The target was a peptidase S24/S26A/S26B/S26C domain-containing protein from Actinomycetota, possibly represented by a single domain, with this sequence: MSARLEPTLRGWGRVLVEGNSMLPTLRSGDRCLVRWGAPPRLGDVVVARRPDRPDRPDLLVIKRLTAREADGAWLEGDNRDGSHDSWVFGAVAEVDLLGVVRMRYRPRPSRIARAVGHC

The starting design was a 70-residue minibinder: MSKVFDPNDPNEGDEGAKVLPEYREFYRQTFLEGFRAGEMTAEDARFWSLPELRDVMLDALAEFRAERGQ

Backbone model:
């Protein structure tokens, strides 16, 4: 990996949601506050690297952590119509879970509900 | 997918953004929880890119410090 994202992802960051995989929780165009480096819990919405694109460490996804497996974290989109997630690319290594989405702050603020019942 | 905004560009993607007064307390409580959990630092608040959110973060920091006797 050329410039690692870890040194530039400290504290809290702003993230633009692109795509519809997290509907209805997050819509394309939503802006979120993310806590980088926070240990994710089951049901959290996380920002992660894609294991199927190690050549593009800049391609980050936003998905819900629905399970932990022996070989990594299981990530799923909230959108029932489909999502490019762990059903497609498998479990994600813990080192690739970069941060936890704490809230959407634009267009209107909302806390992100943890979906613990899905565990 | 997502795009991480440049932490060194305080206005990228949020030009003209405002914090509506009715949401100010929601933001303040969220940031206060962040300080209490050790997830947010004074430096985060000082360098936050949106001035209106930064002001709310600084208010939350002040309350957090008062709780700690600082």

The site lay mostly on target strands, where nonpolar and aromatic residues (W12, V15, L33, M103, Y105) sat among arginines (R14, R31, R35, R102, R106). The binder met it with an N-terminal strand, its first two helices and the neighbouring loops. All structures and outcomes were computed, so the rankings expressed predicted interface quality, untested by experiment.

The double mutant K3T/T30Y ranked about level with the starting design. In the binder's strand, T3 moved its backbone hydrogen bond from target L16 to E18 and touched V61 and I62. In the first helix, Y30 reached beyond target M103 to R102 and R111. The pose shifted without net benefit, and neither mutation was kept.

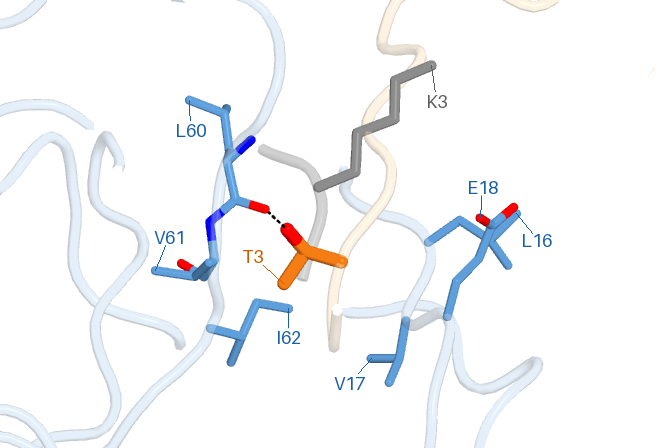
K3T near target L16, E18, V61 and I62, with the old binder laid onto the new pose, the old side chain gray, the new one orange and target residues blue. Dashes in these pictures mark polar contacts in a single prediction; the description keeps to bonds found in a majority of the models.

M40R was predicted to diminish binding. This loop methionine had rested against target W12, and the mutant could not be placed reliably. A positive charge may have been unwelcome on so arginine-rich a surface.

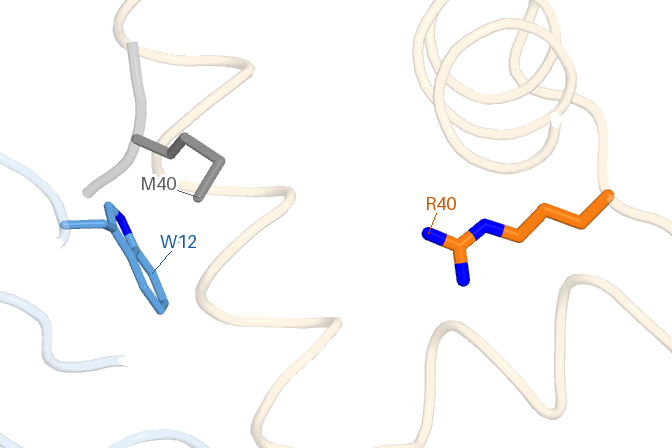
M40R beside target W12, with the mutant laid onto the earlier pose.

With Y27S, the modelled interface deteriorated. The tyrosine, in the first helix, had contacted target M103, Y105 and P109 and hydrogen-bonded to the Y105 backbone. No dependable pose emerged with serine, which was probably too short to span this patch.

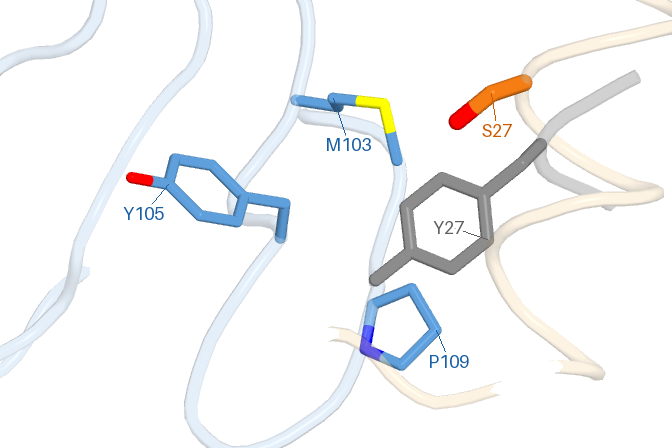
Y27S with target M103, Y105 and P109, the mutant superimposed on the earlier pose.

S2V/K3N left the ranking essentially unchanged. V2 added nonpolar contacts with target V15, V47, L60 and I62, and N3 hydrogen-bonded to target E18, while binder F31 lost touch with target L33. The starting design remained the best so far.

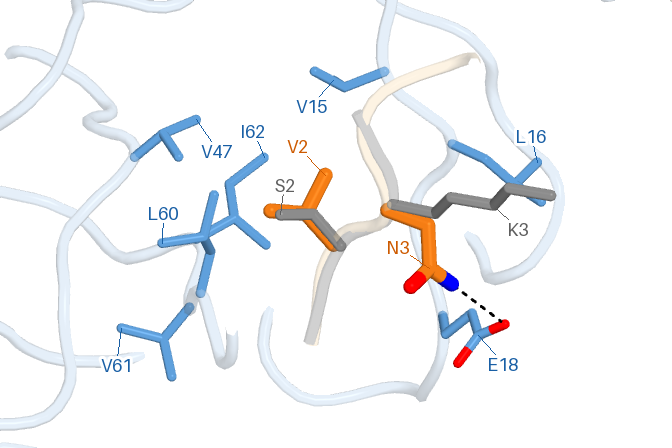
S2V/K3N among target V15, E18, V47, L60 and I62.

The predicted effect of M1Q was neutral. Glutamine gave up the contact with target L59 but preserved the backbone hydrogen bond to E18, suggesting that the main chain mattered more at this end of the strand.

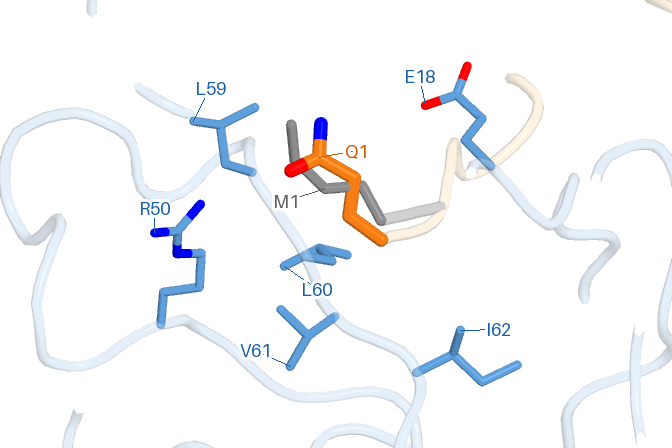
M1Q near target E18 and L59.

E15A made no appreciable difference to predicted binding. The loop glutamate had only grazed target R106, and alanine made no lasting contact, so little appeared to depend on this side chain.

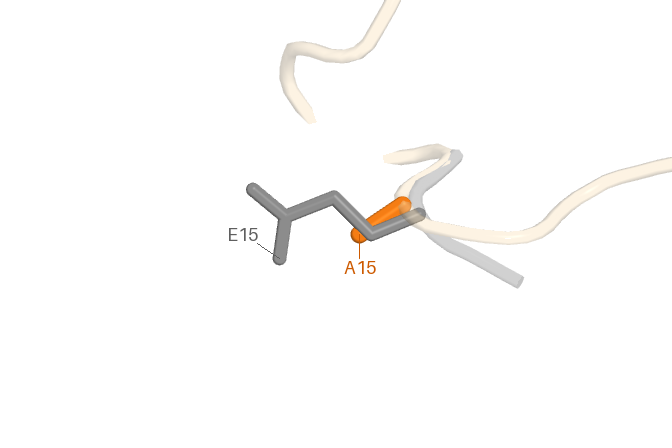
E15A, with no target residue close enough to be drawn.

For F26D, the ranking held steady. The ring, in the first helix, had lain against target M103, P109, S110 and R111, whereas aspartate kept P109 and formed a salt bridge with R108. That bridge, with new contacts from binder T30 and E33 to target R111, may have compensated for the lost ring.

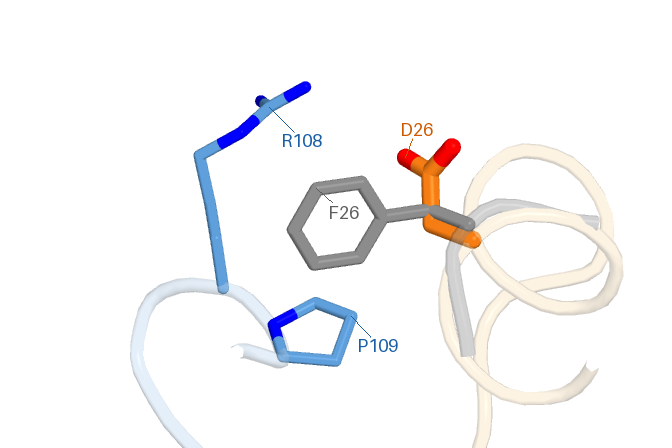
F26D with target R108 and P109, the old binder laid onto the new pose.

D14M was expected to leave affinity much as it was. The loop aspartate had formed salt bridges with target R14, R31 and R106 and a hydrogen bond with Y105. Methionine instead lay along target R14 and Y105, while binder E15 took up a salt bridge with target R31, apparently an even exchange. Aspartate was retained.

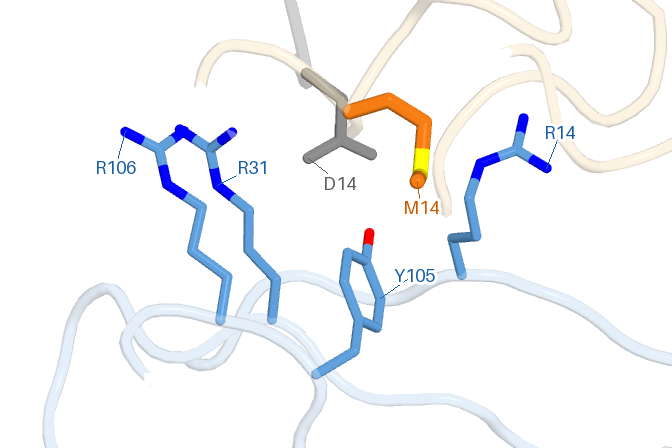
D14M amid target R14, R31, Y105 and R106.

S2V alone ranked better and became the best design so far. Valine kept serine's backbone hydrogen bond to target L60 and added side-chain contacts with V15, L60 and I62. A β-branched, nonpolar residue suits both a strand and such hydrophobic neighbours. The neutral result of S2V/K3N suggested that K3N had offset this benefit, although the contacts did not show how.

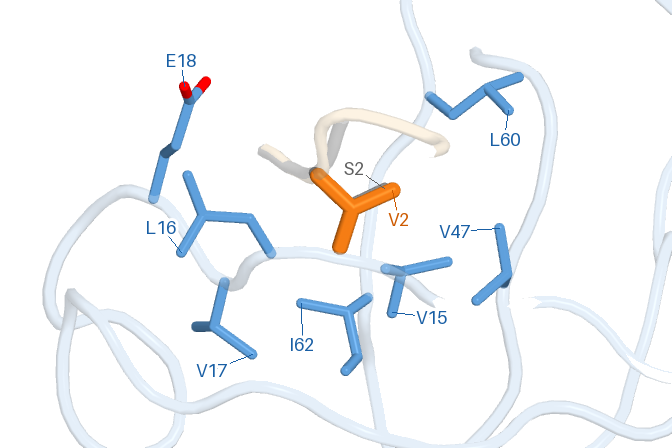
S2V facing target V15, V47, L60 and I62.

Adding G34F was predicted to boost binding greatly, and the mutation was carried forward. Glycine in the first helix had made no persistent contact, whereas phenylalanine reached target W12 and R102. The ring probably filled vacant space beside them, and replacing glycine may also have steadied the helix. Contacts rearranged elsewhere too, with binder A17 now meeting target R106.

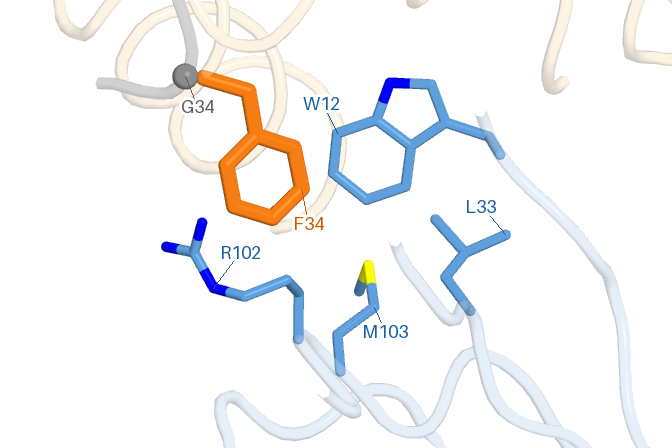
G34F with target W12, L33, R102 and M103.

On this S2V/G34F background, D14T ranked worse. Threonine merely brushed target R14 and R31, giving up the salt bridges to R14 and R106 and the contacts with Y105. Since methionine had been tolerated, albeit in the starting design, the likely problem was losing these interactions with nothing to replace them.

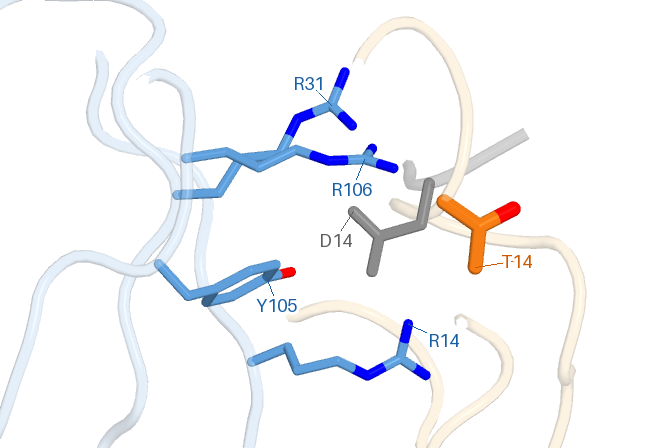
D14T near target R14, R31, Y105 and R106.

K3V/F5E had a negative predicted effect. Both residues kept their backbone hydrogen bonds, V3 touched target E18, and E5 gained salt bridges to target R14 and R31 and a hydrogen bond to Y105. However, the backbones of binder E12 and G13 lost their bonds to those same arginines. The new charge may have competed with the loop or poorly replaced the ring, but the two mutations were not tested separately.

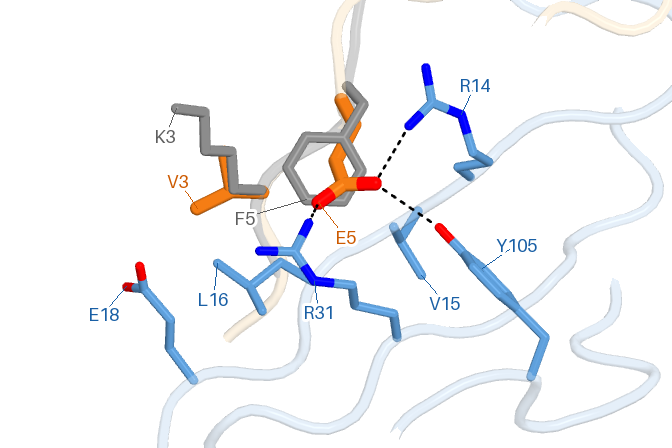
K3V/F5E alongside target R14, L16, E18, R31 and Y105.

The modelled interface deteriorated sharply with E39M/M40T. In the loop after the first helix, E39 had formed salt bridges with target R35 and R102, whereas M39 only leaned against R102. T40 replaced methionine's nonpolar contact with target W12 by a hydrogen bond. Lost charge pairing, poorer cover of the tryptophan or both could have been responsible.

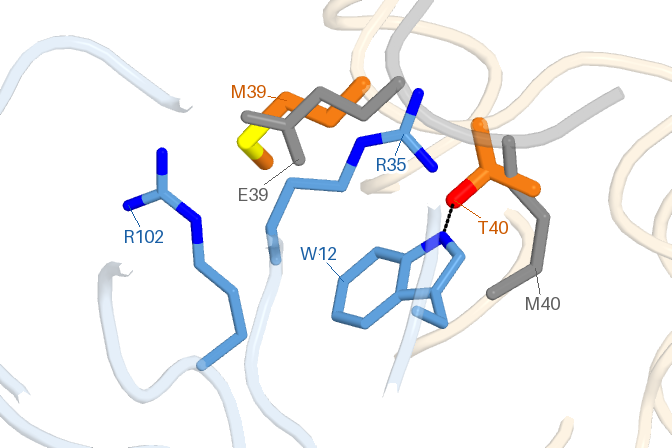
E39M/M40T with target W12, R35 and R102.

A17F/W48F was expected to enhance affinity, and both loop mutations joined the best design so far. F17 extended alanine's contact with target R106 to Y105. F48 kept target R14 and L33 but exchanged Y105 for W12, and binder F31 gained contacts with target L33 and M103. The rings seemed to cover the surface more effectively, though neither mutation could be credited alone.

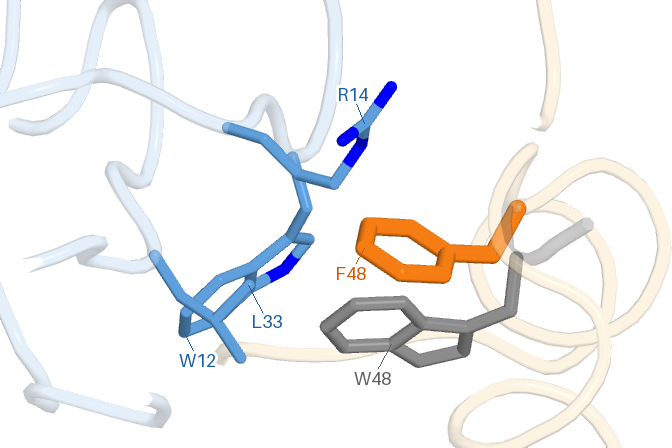
W48F with target W12, R14 and L33, the old binder laid onto the new pose.

L53K ranked far worse than that design. Leucine in the third helix had rested on target Y105, while lysine found no stable partner, and binder D9 and G13 lost backbone hydrogen bonds to target arginines. Lysine probably suited this aromatic patch poorly.

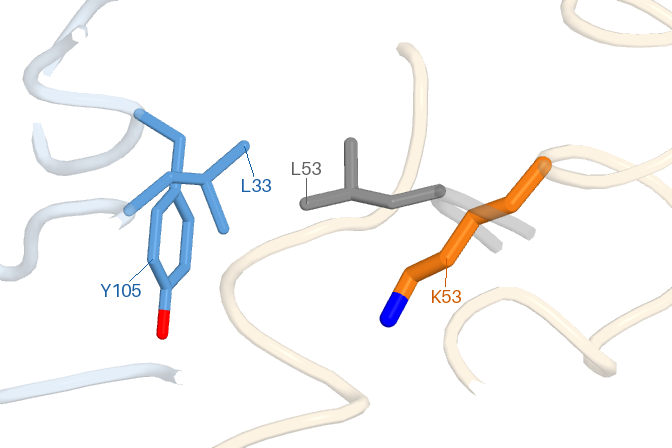
L53K near target L33 and Y105.

L53E was predicted to reduce affinity substantially. Glutamate formed a salt bridge with target R14, but the contact with Y105 disappeared, as did backbone hydrogen bonds from binder D9, E12 and G13. Binder K18 also approached the like-charged target R106. The cost of either charge suggested that position 53 needed a nonpolar side chain.

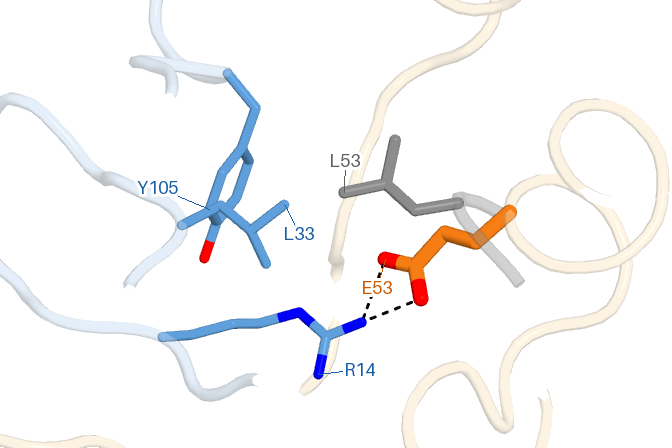
L53E with target R14, L33 and Y105.

F5Y/D44Q ranked on a par with the best design so far and was not adopted. Y5 preserved the ring's contacts with target R14, V15 and L16, though not R31. In the second helix, Q44 stayed against target W12 and added a hydrogen bond to it, with no evident gain for the pair.

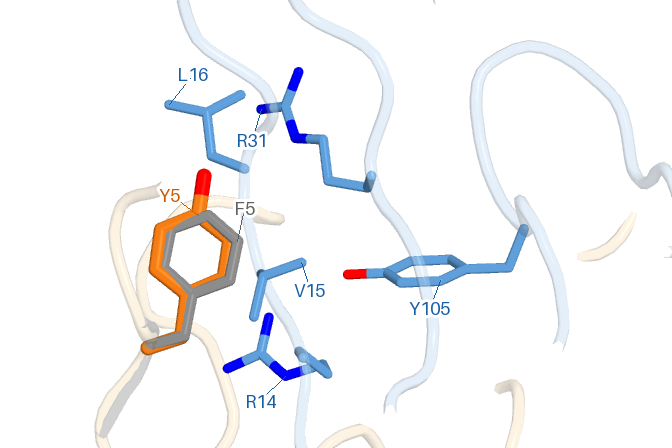
F5Y beside target R14, V15, L16 and R31.

The best design overall carried S2V/A17F/G34F/W48F, ranked far better than the start and had a confidently predicted interface: MVKVFDPNDPNEGDEGFKVLPEYREFYRQTFLEFFRAGEMTAEDARFFSLPELRDVMLDALAEFRAERGQ

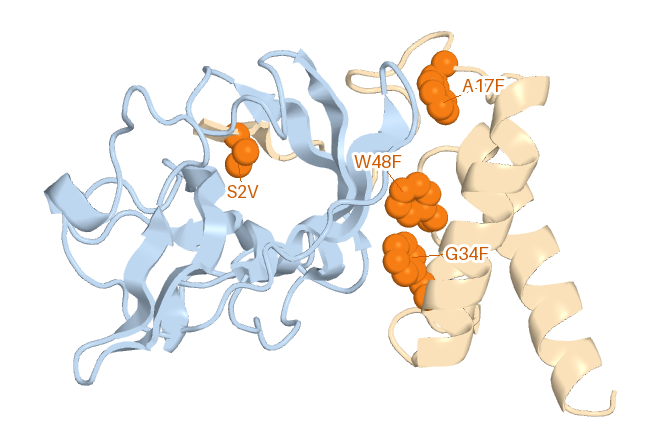
The final complex, with the target pale blue, the binder pale orange and the side chains that differ from the start as orange spheres.

Taken together, the predictions favored a binder that paired its N-terminal strand with the target backbone and covered the nonpolar patches between the arginines. This meant valine at binder position 2 against target L60 and I62, phenylalanine at 34 against target W12 and R102, and tyrosine at 27 and leucine at 53 against target Y105. Phenylalanines at binder positions 17 and 48 were favored as a pair. Binder position 14 appeared to need a side chain that engaged target R14 and Y105, as aspartate and methionine did, while double mutants gave less direct support for keeping E39, M40 and an aromatic ring at 5. Binder positions 1, 15 and 26 tolerated the replacements tried. The predictions disfavored serine at 27, threonine at 14, arginine at 40 and either charge at 53, and even on this basic surface a new salt bridge was no assurance of a better modelled interface.